The target is a DUF951 domain-containing protein from the Terrabacteria group.

Target sequence: MYVEIHLGDIVRLRKPHPCGSYEWEVVRLGTDVGLVCQTCGRRVMLPRGVFNKRLKTIIKSAADTDNPADTADE

Starting antibody heavy and light variable domains, each numbered sequentially: VH: QVQLVQSGAEVKKTGSSVKVSCKASGYNFNIRAIHWVRQAPGQALEWMGHFDVGKDQAKYNDKFKGRVTLTVDRSMSTAYMELSSLRSEDTAMYYCKTVIGTGEYWGQGTMVTVSS VL: DIVMTQSPDSLAVSLGERATINCKSSQSLLIPGTSGNYLTWYQQKPGQPPKLLIYWASTRASGVPDRFSGSGSGTDFTLTISSLQAEDVAVYYCQNDDYKSNTFGQGTKVEIK

Every structure and outcome here comes from computation, and no affinity has been measured.

## Light Tyr38 and Asp97

Q: What do light Tyr38 to Gln and light Asp97 to Gly do to predicted affinity?

A: They lower it, so the starting design remains the running best. Gln38 still touches target Val44, but Gly97 trades salt bridges with target Arg42 and Arg43 for a backbone hydrogen bond to Arg42. Losing an acid beside these arginines is a plausible cause, though neither substitution is tested alone.

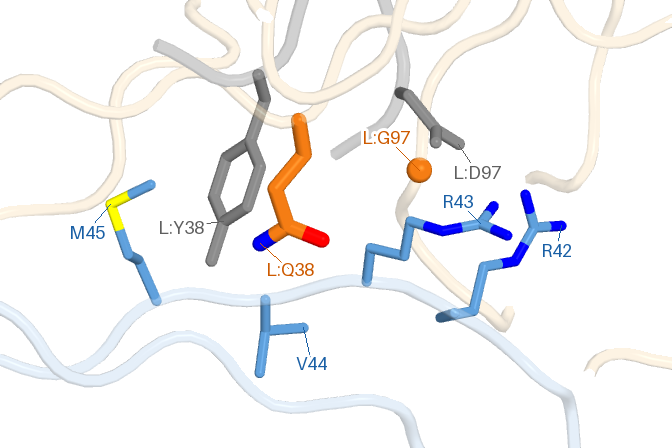
Light Tyr38 to Gln and Asp97 to Gly near target Arg42, Arg43 and Val44, with old side chains gray, new ones orange and target residues blue. Each close-up shows one of several predicted models, with close polar atoms joined by dashes; the text counts only contacts that most of the models share.

## Heavy Asp52

Q: Should I expect heavy Asp52 to Leu to leave binding intact, or change it?

A: Expect a change for the better, and this mutant becomes the running best. In CDR-H2, the aspartate rests against target Thr39, while leucine also reaches Cys40. A nonpolar side chain probably suits this uncharged patch better than a carboxylate, which is costly to shield from water.

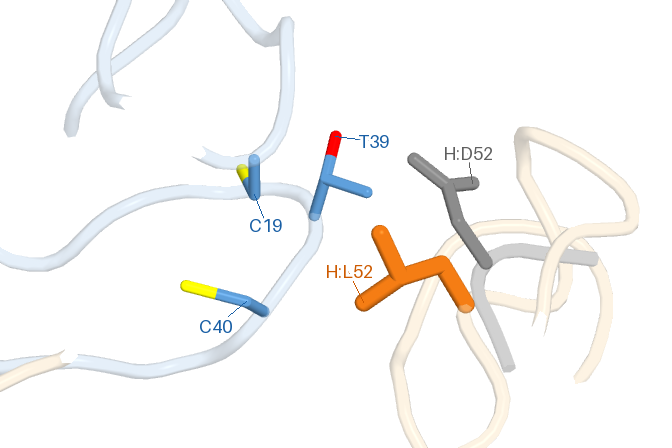
Heavy Asp52 to Leu beside target Cys19, Thr39 and Cys40.

## Heavy Tyr27

Q: How would heavy Tyr27 to Ile change the modelled interaction?

A: It would weaken it. Neither residue at this CDR-H1 position makes lasting contact with the target, so the contacts do not explain the loss.

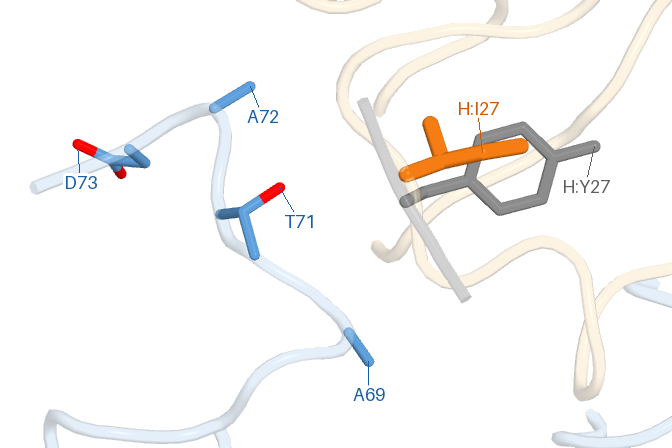
Heavy Tyr27 to Ile, with target Ala69, Thr71, Ala72 and Asp73.

## Heavy Leu52 and light Asp98

Q: Relative to the running best, would heavy Leu52 to Ile with light Asp98 to Gln be expected to raise or lower binding?

A: Lower it, most likely. Ile52 keeps target Thr39 but exchanges Cys40 for Cys19. In CDR-L3, Gln98 makes a backbone hydrogen bond to target Arg42, which the aspartate only grazes. Isoleucine's different branching or the lost negative charge could be responsible.

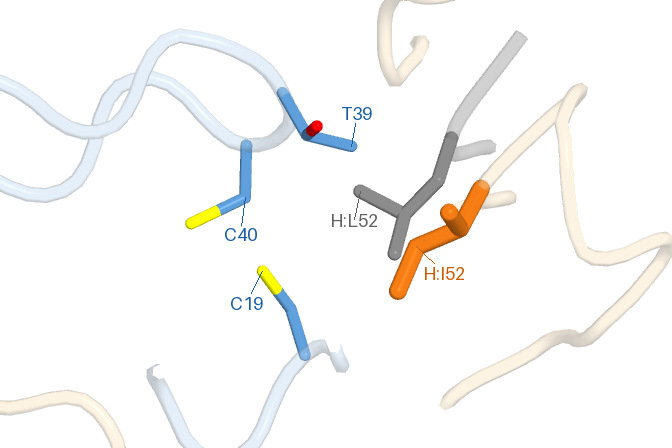
Heavy Leu52 to Ile beside target Cys19, Thr39 and Cys40.

## Heavy Tyr27 again

Q: Is the heavy Tyr27 to Trp mutant predicted to bind better or worse than the running best?

A: Neither; about the same, and it is not kept. Tryptophan also stays clear of the target. Since it is tolerated and isoleucine is not, an aromatic ring may help support the binder's own loop.

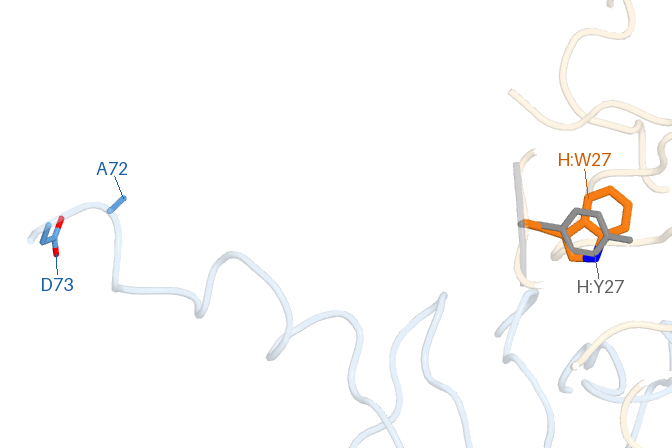
Heavy Tyr27 to Trp, with target Ala72 and Asp73.

## Heavy Arg32

Q: What does heavy Arg32 to Thr do to predicted affinity?

A: It lowers it. Here the CDR-H1 arginine hydrogen-bonds to target Gln38 and forms a salt bridge with Asp73, whereas threonine only brushes Gln38 and Thr39. Length and charge probably help, although the arginine's partners vary between models.

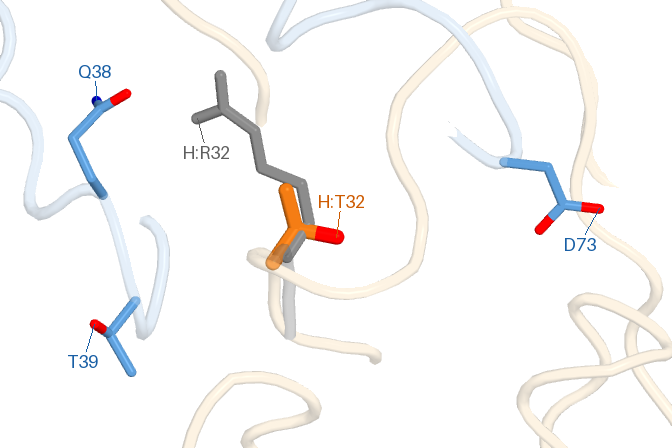
Heavy Arg32 to Thr near target Gln38, Thr39 and Asp73.

## Heavy Leu52 and light Gly36

Q: Should I expect heavy Leu52 to Phe with light Gly36 to Thr to preserve binding, or change it?

A: Expect a large change for the worse. Phe52 retains target Thr39 and Cys40, and Thr36 in CDR-L1 presses more closely on target Met45. However, light Ser35 loses its backbone hydrogen bond to target Asp32, light Thr34 leaves target Leu46, and heavy Lys55 stops resting on target Gly20. Added bulk at either position may displace its neighbors.

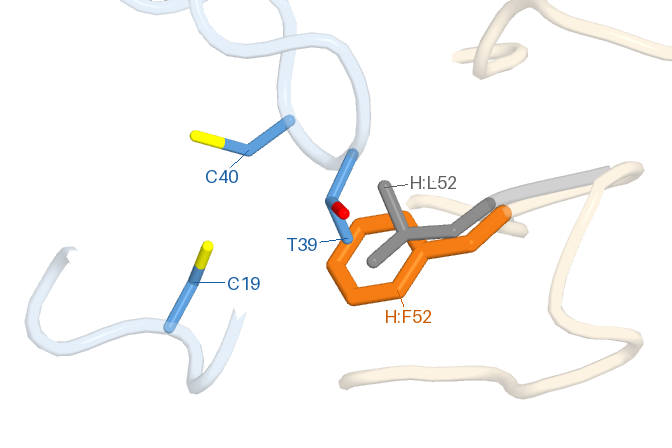
Heavy Leu52 to Phe near target Cys19, Thr39 and Cys40, with the old binder laid onto the new pose.

## Heavy Asn28 and Leu52

Q: How would heavy Asn28 to Val with heavy Leu52 to Asn change the modelled interaction?

A: They would weaken it. Val28 gives up faint contact with target Asp73 and Glu74, while Asn52 keeps Thr39 but loses Cys40. Heavy Lys55 also loses its hydrogen bond to the target Gly20 backbone. The result fits a nonpolar preference at heavy 52, without isolating it.

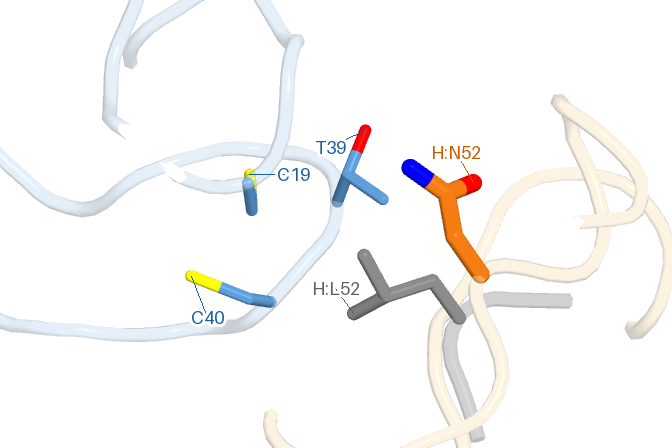
Heavy Leu52 to Asn beside target Cys19, Thr39 and Cys40.

## Light Tyr99

Q: Would light Tyr99 to Arg be expected to raise or lower binding relative to the running best?

A: Lower it sharply, most likely. This CDR-L3 tyrosine lies against target His17, Pro18, Cys19 and Arg42, and arginine keeps only Pro18. The broad ring probably covers this surface in a way a flexible chain cannot, and a positive charge near target Arg42 may add to the cost.

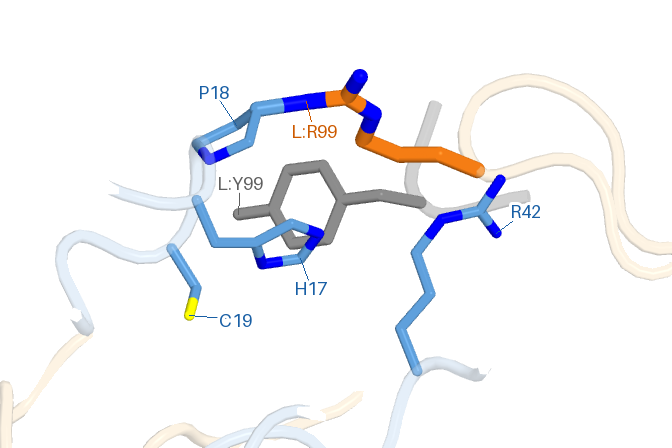
Light Tyr99 to Arg near target His17, Pro18, Cys19 and Arg42.

## Light Thr34 and Gly36

Q: Is the mutant with light Thr34 to Asn and light Gly36 to His predicted to bind better or worse than the running best?

A: Far worse. Thr34 nestles among target Asp32, Met45, Leu46 and Pro47, but asparagine only skims the nonpolar members of that group. His36 leans on Met45, and light Ser35 again loses its backbone hydrogen bond to Asp32. Both mutants replacing Gly36 lose this bond, suggesting that glycine helps shape CDR-L1, though each carries another substitution.

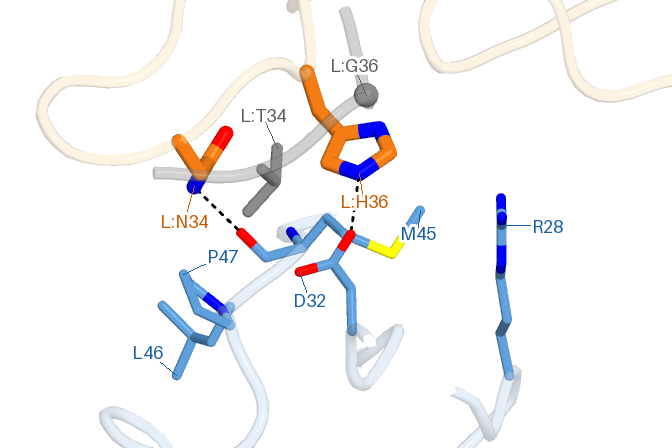
Light Thr34 to Asn and Gly36 to His near target Asp32, Met45, Leu46 and Pro47.

## Heavy Lys55 and light Lys100

Q: What do heavy Lys55 to Leu and light Lys100 to Tyr do to predicted affinity?

A: They raise it, and both carry forward in the new running best. In CDR-H2, Leu55 gives up lysine's hydrogen bond to the target Gly20 backbone and its contact with Ser21, resting instead on Gly20 and Thr39. In CDR-L3, Tyr100 meets target Pro18, where lysine has no stable partner, while light Tyr99 slips off target Arg42. More nonpolar contact around these target loops may explain the gain, but credit belongs to the pair.

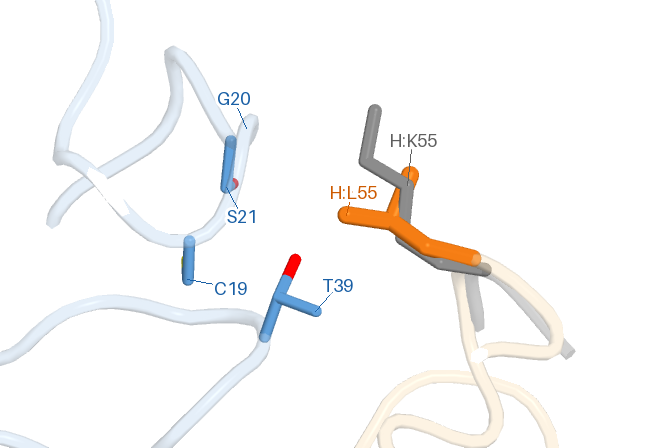
Heavy Lys55 to Leu near target Cys19, Gly20, Ser21 and Thr39.

## Heavy Arg32 and Leu52

Q: Should I expect heavy Arg32 to Met with heavy Leu52 to Ile to leave binding intact?

A: No, expect it to become much worse. In the running best, Arg32 now only brushes target Gln38 and Thr39, and Leu52 touches Cys19, Thr39 and Cys40. Met32 loses Gln38 and Ile52 loses Cys19. Heavy Ala33 also loses its backbone hydrogen bond with target Thr39, so either substitution may disturb the fit against this loop.

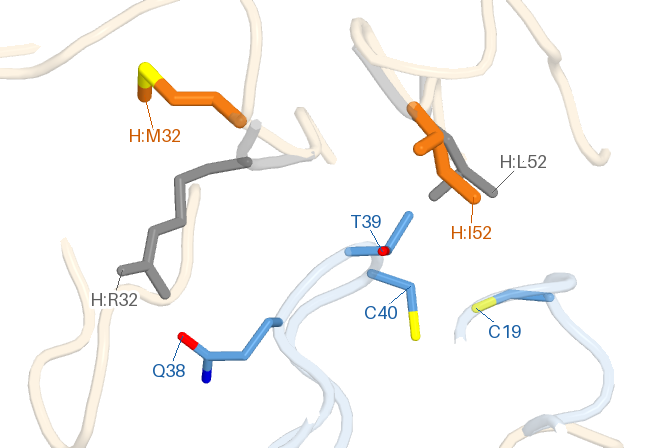
Heavy Arg32 to Met and Leu52 to Ile near target Cys19, Gln38, Thr39 and Cys40.

## Heavy Ala33

Q: How would heavy Ala33 to Val change the modelled interaction?

A: It likely wouldn't change it, and alanine stays. Both residues touch target Cys40 and form a backbone-to-backbone hydrogen bond with Thr39. That bond needs no particular side chain, which may explain the tolerance.

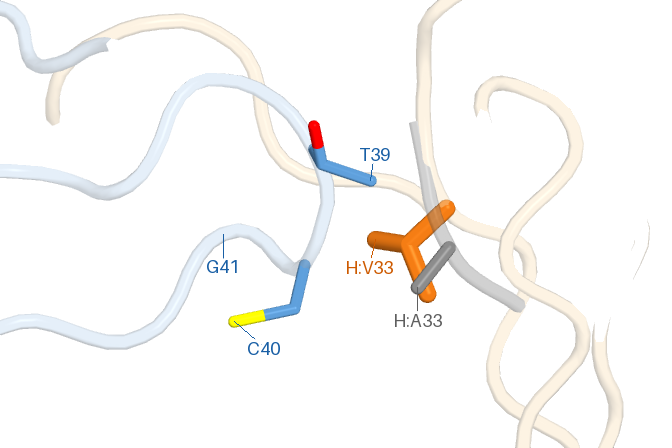
Heavy Ala33 to Val beside target Thr39, Cys40 and Gly41.

## Heavy Leu52 and Gly101

Q: Would heavy Leu52 to Met with heavy Gly101 to Tyr be expected to raise or lower binding?

A: Neither; it would likely match the running best, which stays. Methionine preserves leucine's contacts with target Cys19, Thr39 and Cys40. In CDR-H3, glycine grazes target Glu25 and Val36, whereas tyrosine reaches Gly8 and Val27 and makes a backbone hydrogen bond to Glu25. These added contacts bring no net gain, though the substitutions could offset each other.

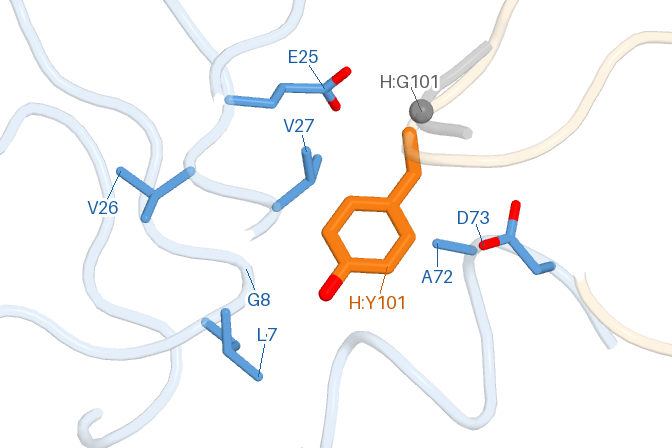
Heavy Gly101 to Tyr near target Gly8, Glu25 and Val27.

## Light Ser35 and Tyr99

Q: Is the mutant with light Ser35 to Ile and light Tyr99 to Ile predicted to bind better or worse than the running best?

A: Far worse. Ile35 keeps the backbone hydrogen bond to target Asp32 but lacks the hydroxyl for serine's side-chain bond. Ile99 retains target His17 and Pro18 and exchanges Cys19 for Arg42. Either the missing hydroxyl or the missing ring could account for the drop.

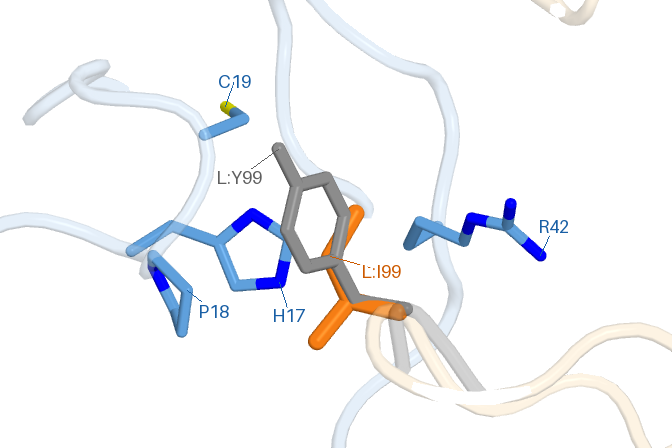
Light Tyr99 to Ile near target His17, Pro18, Cys19 and Arg42.

## Light Tyr99 again

Q: What does light Tyr99 to Leu do to predicted affinity?

A: It lowers it greatly. Leucine touches target His17 and Arg42 but loses Pro18 and Cys19. Arginine, isoleucine and leucine all lose Cys19, suggesting that this site needs tyrosine's shape and reach, beyond simple hydrophobicity.

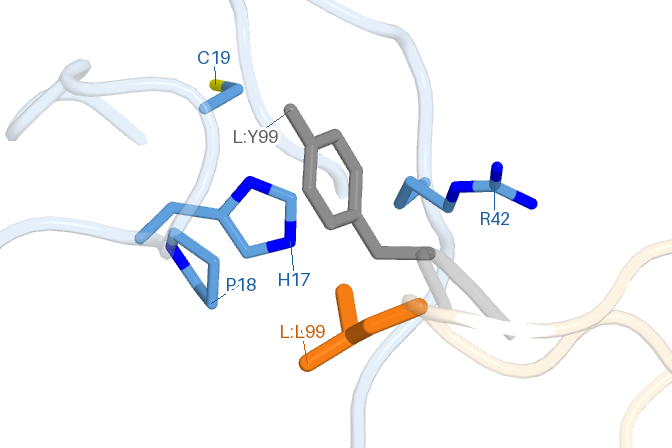
Light Tyr99 to Leu near target His17, Pro18, Cys19 and Arg42.

## The design and its target

The overall best carries heavy Asp52 to Leu, heavy Lys55 to Leu and light Lys100 to Tyr. It is predicted to bind far better than the starting design, with a confidently modelled interface.

Final sequences: VH: QVQLVQSGAEVKKTGSSVKVSCKASGYNFNIRAIHWVRQAPGQALEWMGHFLVGLDQAKYNDKFKGRVTLTVDRSMSTAYMELSSLRSEDTAMYYCKTVIGTGEYWGQGTMVTVSS VL: DIVMTQSPDSLAVSLGERATINCKSSQSLLIPGTSGNYLTWYQQKPGQPPKLLIYWASTRASGVPDRFSGSGSGTDFTLTISSLQAEDVAVYYCQNDDYYSNTFGQGTKVEIK

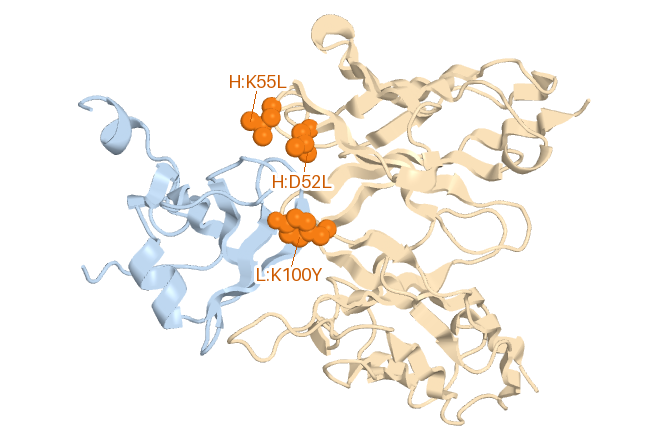
The whole final complex, with the target pale blue, the binder pale orange and side chains that differ from the start as orange spheres.

Against the target loops holding His17 to Gly20, Thr39 and Cys40, the predictions favor nonpolar and aromatic side chains: leucine at heavy 52, tyrosine at light 99, and heavy Leu55 together with light Tyr100. Alanine or valine at heavy 33 preserves the backbone bond to target Thr39.

Along the target strands, the favored design places acids, light Asp97 and heavy Glu104, at the patch formed by target Arg42 and Arg43. Light Trp56, never varied, covers the surface around target Val27 and Met45. Light Thr34 fits against target Met45 to Pro47, and light Ser35 hydrogen-bonds to target Asp32.

The predictions argue against arginine or aliphatic residues at light 99, threonine in place of heavy Arg32, and isoleucine at heavy 27. With less certainty, because the substitutions come in pairs, they also disfavor removing the light CDR-L3 acids, altering light Thr34, Ser35 or Gly36, and putting isoleucine, phenylalanine or asparagine at heavy 52.